# A minibinder for a Paracoccaceae lysozyme

The most distinctive residue at this site was a tryptophan in a loop of the target, a lysozyme from Paracoccaceae, with a second tryptophan just before it in the chain. The rest of the site mixed small hydrophobic patches with acidic and basic side chains. The starting design was a 93-residue minibinder.

Target sequence: MAVAQHNFTPLAVEFIGGWEGLRLQAYRDIVGVWTVCYGETKGVKAGDKYTKRECDAMFTVEIASYRAGLRGYFTAETKAVRLTTPREVAYVSLAYNVGVRGAGKSTATRRLNAGRIAAGCDALTWWNKAGGRVIRGLVRRRSGEYAMCMQGQG

Starting binder: MKRLTREEIRELAERIRRMDDALKIRAHRRSRRLADRMESPEEREAMERVIAYLFGPAPEGVELPEDVEIDGPRDAELVRRFLALLRNAPLPR

Backbone model:
């Protein structure tokens, strides 16, 4: 089966957005903060509504910021020949979830920079804890990121 | 707010351990969003280390960081919001 190759941005919005969830109408999240779209809180108040296009546009800007930050941890060789579009989406998805610095300094990034592509993808899956405990939702997300990372490997 | 102390960080860690899974994930994300908005790169990096300690997503674990010095009204406000987020999060009974 041939997997259609996308530009980074549409694939990243669909994949990362799938994990983050989309809400077009402002709601109070589990900690009581007014939230909309893929988790936007800045300036959000009761009754705010957005279109999907507006949410995706804001999310695109945010994703681009994470991508740019993470690429500062990739070697020139990694950027030139080791990142397929799906693989970069997987690494950016991790960075979005756990932070650019954490993902950038990770064993996954070190392995990627060393040319160990599959081992790098595997190391993404290690990031599955919160508050000292393995979290089932993080295990599922990491598995999806692993599959995305491995597309075309092979 | 001038300082976030090691003792305060340890107390937050104990509180976070009591959060359910969904709340831990959400609080981690919100905490990171507040830190991302900090103006001082040095203070932002210090807060990133605190957040990494508190939520522990890294497989190796993280040591209790040093006190965080905060110099400036906007970064002080962001840290106050960070503390309010974690201290007011609903805990299970």
């Amino acid at each position: 089966m041939a997997v259609a190759q996308h530009n980074f941005t549409p694939l990243a919005v669909e994949f990362i957005g799938g994990w983050e969830g989309l809400r077009l109408q402002a709601y109070r999240d589990i900690v009581g903060v007014w939230t909309v779209c893929y988790g936007e809180t800045k300036g959000v108040k009761a009754g705010d509504k957005y279109t999907k296009r507006e949410c995706d546009a804001m999310f695109t800007v945010e994703i681009a910021s994470y991508r740019a930050g993470l690429r500062g941890y990739f070697t020139a060789e990694t950027k030139a020949v080791r990142l397929t579009t799906p693989r970069e989406v997987a690494y950016v998805s991790l960075a979005y979830n756990v932070g650019v610095r954490g993902a950038g300094k990770s064993t996954a990034t070190r392995r990627l920079n060393a040319g160990r592509i599959a081992a790098g993808c595997d190391a993404l899956t290690w990031w599955n804890k919160a508050g000292g405990r393995v979290i089932r939702g993080l295990v599922r997300r990491r598995s999806g990121e692993y599959a995305m990372c491995m597309q075309g490997q092979g | 707010m001038k300082r976030l102390t090691r003792e305060e960080i340890r107390e937050l860690a104990e509180r976070i351990r009591r959060m359910d899974d969904a709340l831990k994930i959400r609080a981690h994300r919100r905490s990171r969003r507040l830190a991302d908005r900090m103006e001082s790169p040095e203070e932002r990096e210090a807060m990133e280390r605190v957040i990494a300690y508190l939520f522990g997503p890294a497989p190796e674990g993280v040591e209790l960081p040093e006190d965080v010095e905060i110099d400036g009204p906007r970064d002080a406000e962001l840290v106050r919001r960070f503390l309010a987020l974690l201290r007011n999060a609903p805990l299970p009974r």

The binder laid its helix 2 across the site, while helix 3 and the following loop reached toward the target's Arg101, Gly131, Trp126 and Trp127. All structures here were computed, and every effect on binding was judged from how a model rated the interface, with nothing measured. Each candidate was made from and compared with the reference, meaning the best design up to that point.

## Helix 2 and the binder's loop

The first candidate combined I25L and F55P. The binder's Ile25 had rested against the target's Ile135 and Leu138, and Phe55, in helix 3, had shared a main-chain hydrogen bond with the target's Gly131. Together the mutations were predicted to diminish binding severely, and the model could not place the binder reliably. Proline has no amide hydrogen and restricts the backbone, so it may have disturbed the Gly131 bond, although this candidate could not separate the two changes.

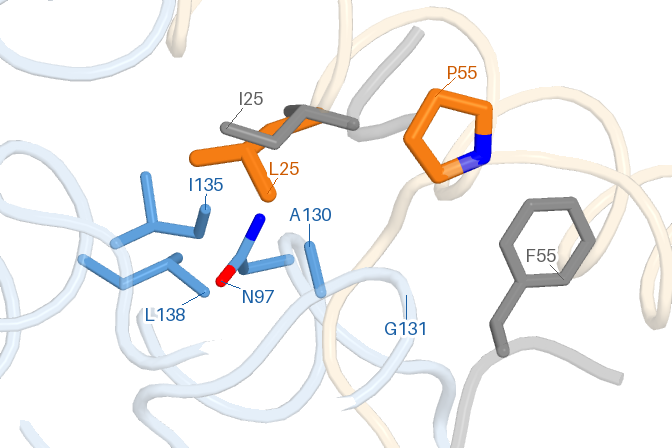
I25L and F55P near the target's Gly131, Ile135 and Leu138, with old side chains in gray, new ones in orange and target residues in blue. Dashes in these pictures mark polar contacts in a single prediction; a bond that most other predictions lack is treated as absent in the text.

R32W replaced a helix 2 arginine that lay against the target's Val98. It was predicted to destabilize the complex, and no dependable docking emerged. A valine might seem to invite a hydrophobic partner, but a rigid indole perhaps could not fit where a flexible arginine had.

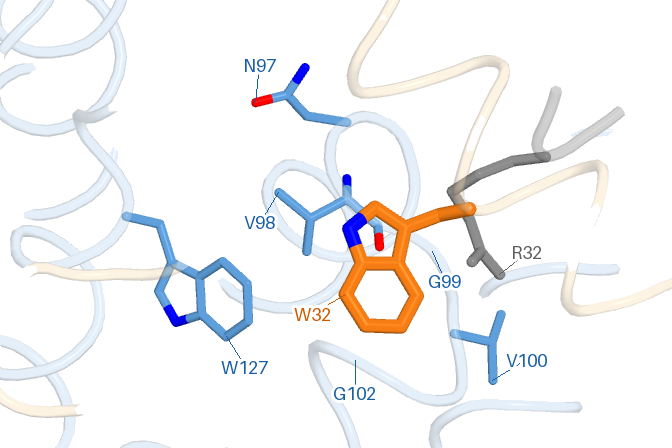
R32W beside the target's Val98, Gly99 and Trp127.

In the binder's loop, Pro57 touched the target's Val98 and Trp127, and the next candidate carried P57K. The prediction was a large loss of binding, with the binder's position left uncertain. An added positive charge may have been unwelcome near a part of the target that already carried Lys129.

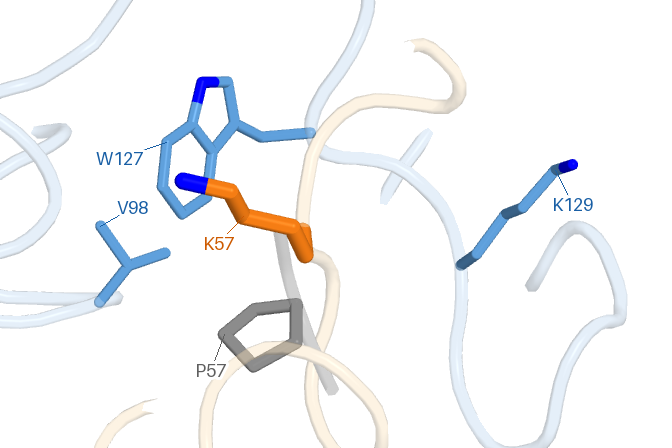
P57K with the target's Val98, Trp127 and Lys129.

## The Arg133 edge

The binder's Asp21, in helix 2, formed a salt bridge with the target's Arg133 and leaned on Ile135. Changing it to glutamine, D21Q, was predicted to destabilize the complex greatly. There was no trustworthy arrangement to inspect, but a neutral amide can only hydrogen-bond to arginine, so the lost charge was a plausible cause.

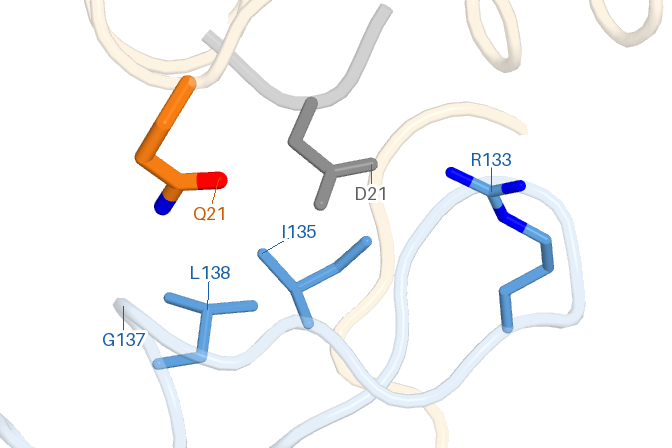
D21Q near the target's Arg133, Ile135 and Leu138.

D21V put a small hydrophobic side chain in place of the same aspartate, between the target's Arg133 and Ile135. Predicted binding again fell steeply, and the binder found no convincing seat. Whatever valine could offer Ile135 apparently did not replace the salt bridge.

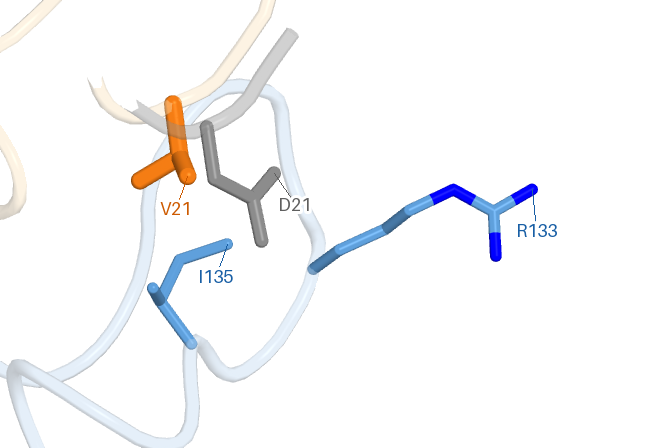
D21V with the target's Arg133 and Ile135.

## Around Trp127, Arg101 and Gly131

A58V enlarged the loop alanine that sat against the target's Trp127. The complex was predicted to be less stable, and its geometry was unresolved. Valine branches close to the backbone, which may have crowded the indole or altered the loop's shape.

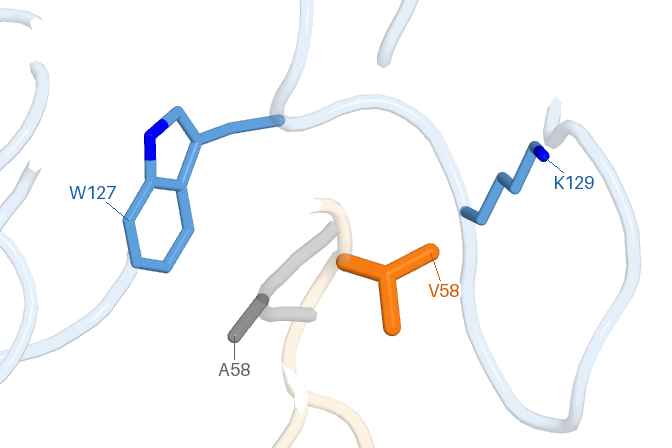
A58V beside the target's Trp127 and Lys129.

The next candidate paired F55R with A58Y, changing both the residue bonded to the target's Gly131 and the alanine on Trp127. This was predicted to diminish binding sharply, and gave no reliable model of the complex. Tyrosine's bulk fitted the idea of limited room at position 58, but arginine also brought positive charge toward a basic loop of the target, and either could have been responsible.

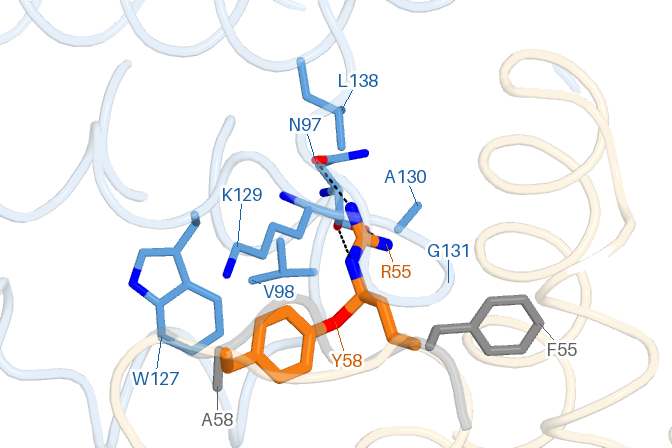
F55R and A58Y near the target's Trp127, Lys129 and Gly131.

In helix 3, the binder's Arg49 stood close to the target's Arg101, one positive charge facing another. R49K left predicted binding essentially unchanged. The lysine made no persistent contact with the target, which suggested that this pairing had been neither much help nor much of a burden.

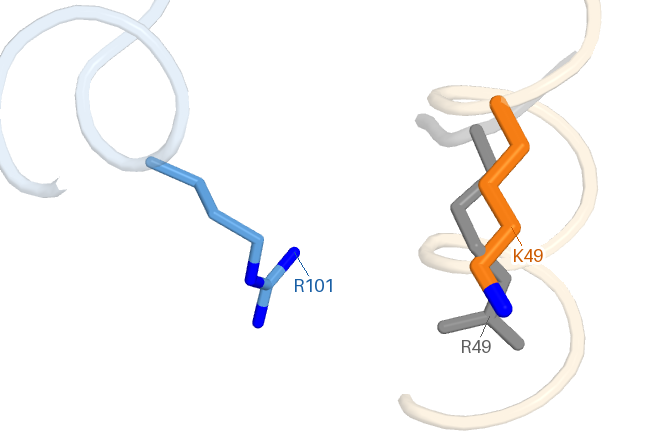
R49K and the target's Arg101.

D21N and K24R came together. The binder's Asp21 had paired with the target's Arg133, while Lys24 lay over Ala130 and Gly131, near that same arginine. A large destabilization was predicted, and the docking was again uncertain. Asparagine keeps aspartate's shape without its charge, and arginine at 24 retained a positive charge beside Arg133, so the combination may have left repulsion with nothing to offset it.

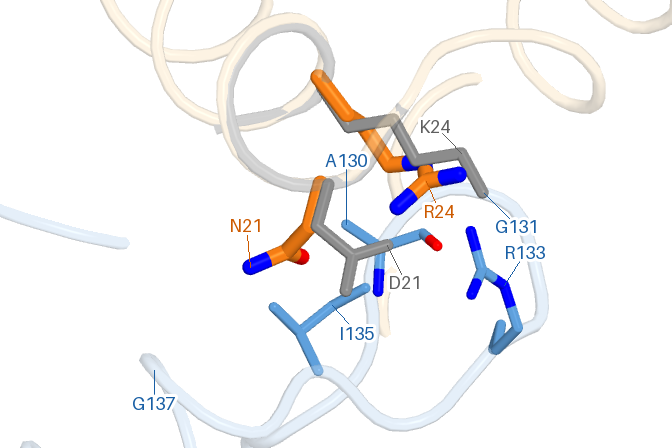
K24R and D21N, with the variant laid onto the earlier design's pose, near the target's Ala130, Gly131, Arg133 and Ile135.

## Helix 2 between Ile135 and Tyr66

I25L returned, this time with D36H. The binder's Ile25 had contacted the target's Ile135 and Leu138, and Asp36 had hydrogen-bonded to Tyr66. The pair was predicted to boost binding, and this candidate became the reference.

Leu25 kept both hydrophobic partners. His36 hydrogen-bonded to the target's Ser65 and nestled against Ser65 and Tyr66, while the binder's Arg33 lost its salt bridge to the target's Glu62. An imidazole offers both a flat surface and polar atoms, which could suit a serine beside a tyrosine, but the gain could not be assigned to either mutation alone. Leucine's acceptance here did make F55P the likelier problem in the first candidate.

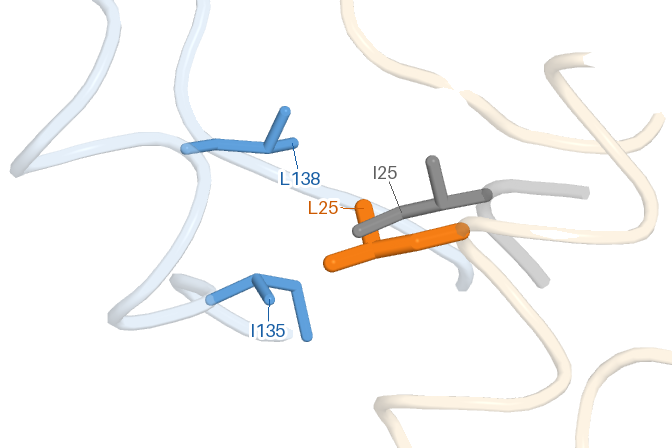
I25L against the target's Ile135 and Leu138.

## The tryptophan pair and its surroundings

The binder's Pro59 lay against both Trp126 and Trp127 of the target. Its replacement, P59K, was predicted to destabilize the complex substantially. Lys59 reached only Trp126, and new salt bridges from the binder's Arg37 to the target's Glu40 and Glu62 evidently did not compensate. Proline rings stack well on indoles, and this one probably both covered the pair and held the loop in shape.

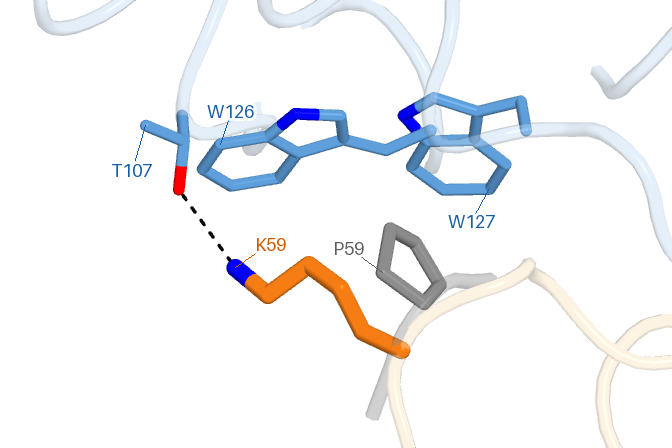
P59K with the target's Thr107, Trp126 and Trp127.

Another candidate joined D21E, at the salt bridge to the target's Arg133, with P59A, at the tryptophan pair. Binding was predicted to drop heavily, and the model settled on no clear placement. Glutamate kept the charge but lengthened its reach, while alanine gave up the ring. Losing Pro59 might have been enough, so whether position 21 could accept glutamate remained open.

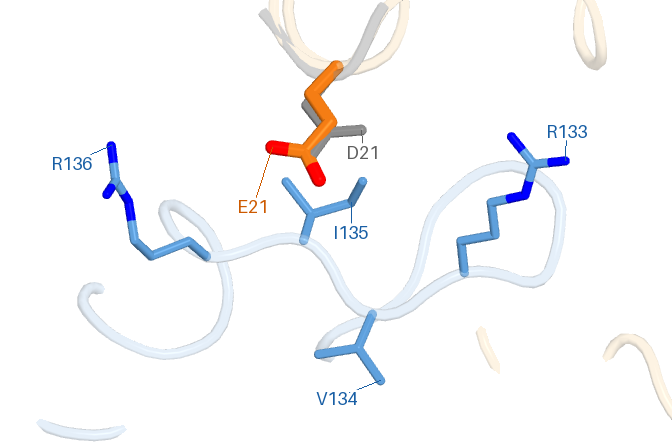
D21E near the target's Arg133, Ile135 and Arg136.

P57D placed an acid where the binder's proline had touched the target's Val98 and Trp127. It was predicted to boost binding strongly and was carried forward in the new reference. Asp57 stayed against Trp127 but left Val98, which the binder's His28 now contacted, and the binder's Glu60 gained a hydrogen bond to the target's Thr107.

Lysine and aspartate had both removed the proline, with opposite results, though on slightly different backgrounds. That pointed to charge or side-chain length, and an acid would plausibly suit the basic surroundings. Asp57 itself formed no salt bridge, however, so some of the benefit may have come from the loop settling differently.

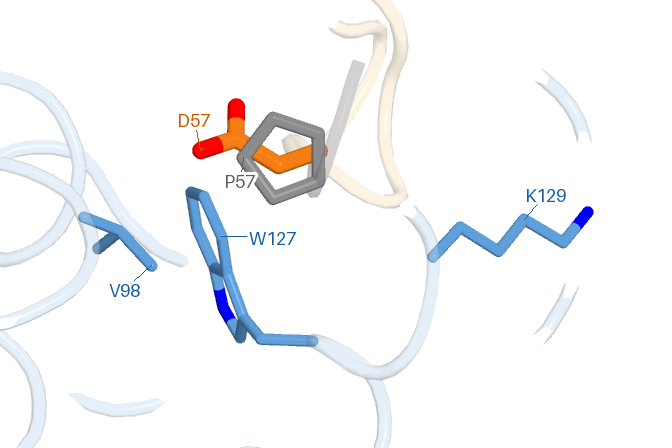
P57D with the target's Val98, Trp127 and Lys129.

## From Leu138 across to Asp29 and Thr41

L25Y and L85V were made together. The binder's Leu25 had covered the target's Ile135 and Leu138, and Leu85, in helix 4, had touched Val31. This candidate was predicted to diminish binding. Val85 still reached Val31, whereas Tyr25 kept Leu138 and lost Ile135. That hinted at a patch better matched by an aliphatic side chain, though the shorter valine could also have contributed.

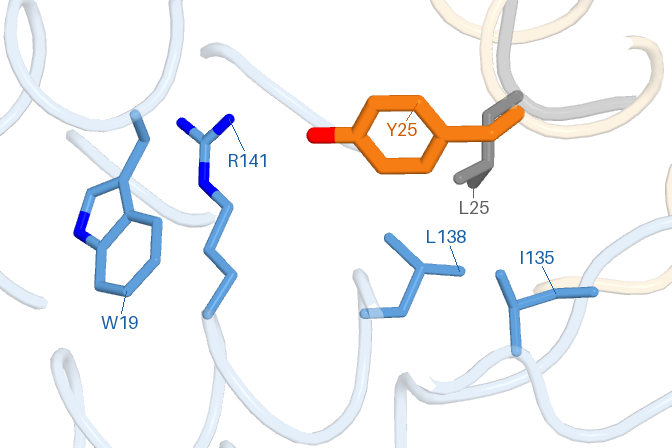
L25Y among the target's Trp19, Ile135, Leu138 and Arg141.

R26Y changed a helix 2 arginine that had rested on the target's Ile30. The mutation was predicted to stabilize the complex, and the reference was updated to include it. Tyr26 spread across the target's Asp29, Ile30 and Val31 and hydrogen-bonded to Asp29. Its ring and hydroxyl seemed well matched to two aliphatic residues beside an acid.

Other contacts shifted too. The binder's Arg33 gained hydrogen bonds to the target's Tyr66 and the backbone of Tyr96, while Arg30 gave up its salt bridge with Asp29 and Leu85 left Val31.

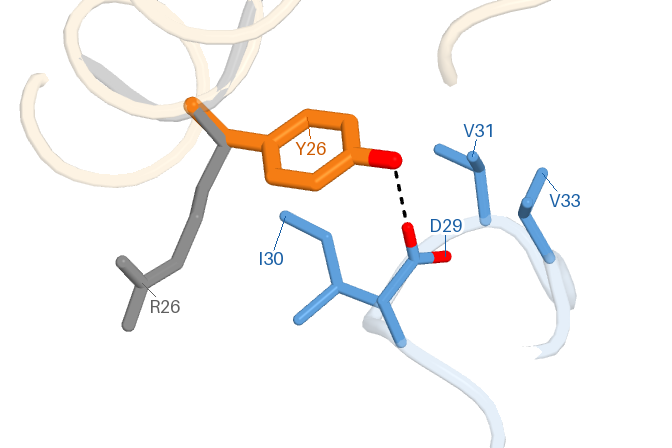
R26Y beside the target's Asp29, Ile30, Val31 and Val33.

In this reference, the binder's Arg30 hydrogen-bonded to the target's Gly39 backbone and to Thr41, against which it also lay. With R30Q, the complex was predicted to lose stability. Gln30 only grazed the target's Asp29. The binder's Arg33 abandoned its bonds to Tyr66 and Tyr96 for the Tyr38 backbone and Gly39, and Arg37 paired with Glu62. Glutamine probably lacked the reach and hydrogen-bond donors to stand in for arginine.

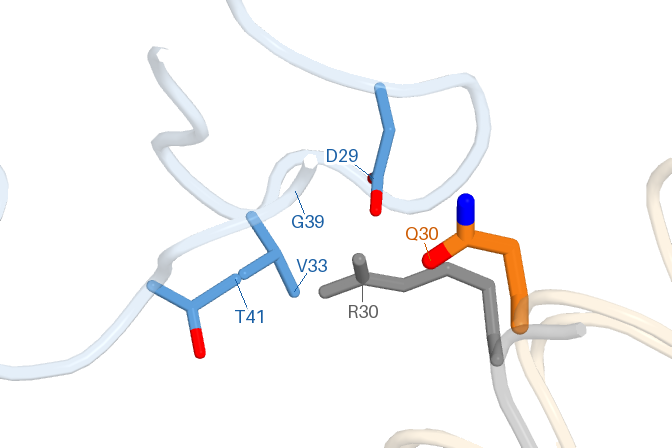
R30Q near the target's Asp29, Gly39 and Thr41.

## What this target wants

The best design carried I25L, R26Y, D36H and P57D. It had a confidently modelled interface and was predicted to bind much better than the starting design.

Final binder: MKRLTREEIRELAERIRRMDDALKLYAHRRSRRLAHRMESPEEREAMERVIAYLFGDAPEGVELPEDVEIDGPRDAELVRRFLALLRNAPLPR

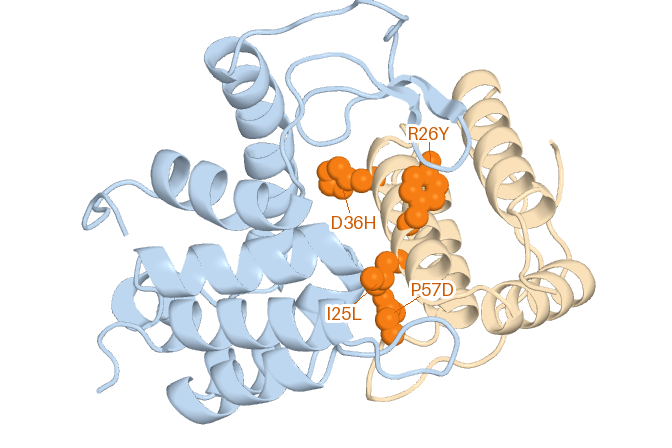
The whole final complex, with the target in pale blue, the binder in pale orange and side chains that differ from the start as orange spheres.

Along the binder's helix 2, the predictions favored aspartate at 21 for the target's Arg133, leucine or isoleucine at 25 for Ile135 and Leu138, and tyrosine at 26 for Asp29, Ile30 and Val31. They favored keeping arginine at 30 for Gly39 and Thr41, and at 32 beside Val98. Histidine at 36 fitted against Ser65 and Tyr66, though it was only tested together with Leu25.

Near the target's tryptophans, the preferred binder residues were aspartate at 57, a small alanine at 58 and proline at 59. Phe55 held the main-chain bond to Gly131, and Glu60 reached Thr107 and Arg110. Position 49 accepted either arginine or lysine.

The predictions argued against neutralizing position 21, adding bulk at 32 or 58, shortening Arg30, and putting lysine at 57 or 59. With less certainty, since they came only in paired mutations, they also disfavored tyrosine at 25 and proline or arginine at 55.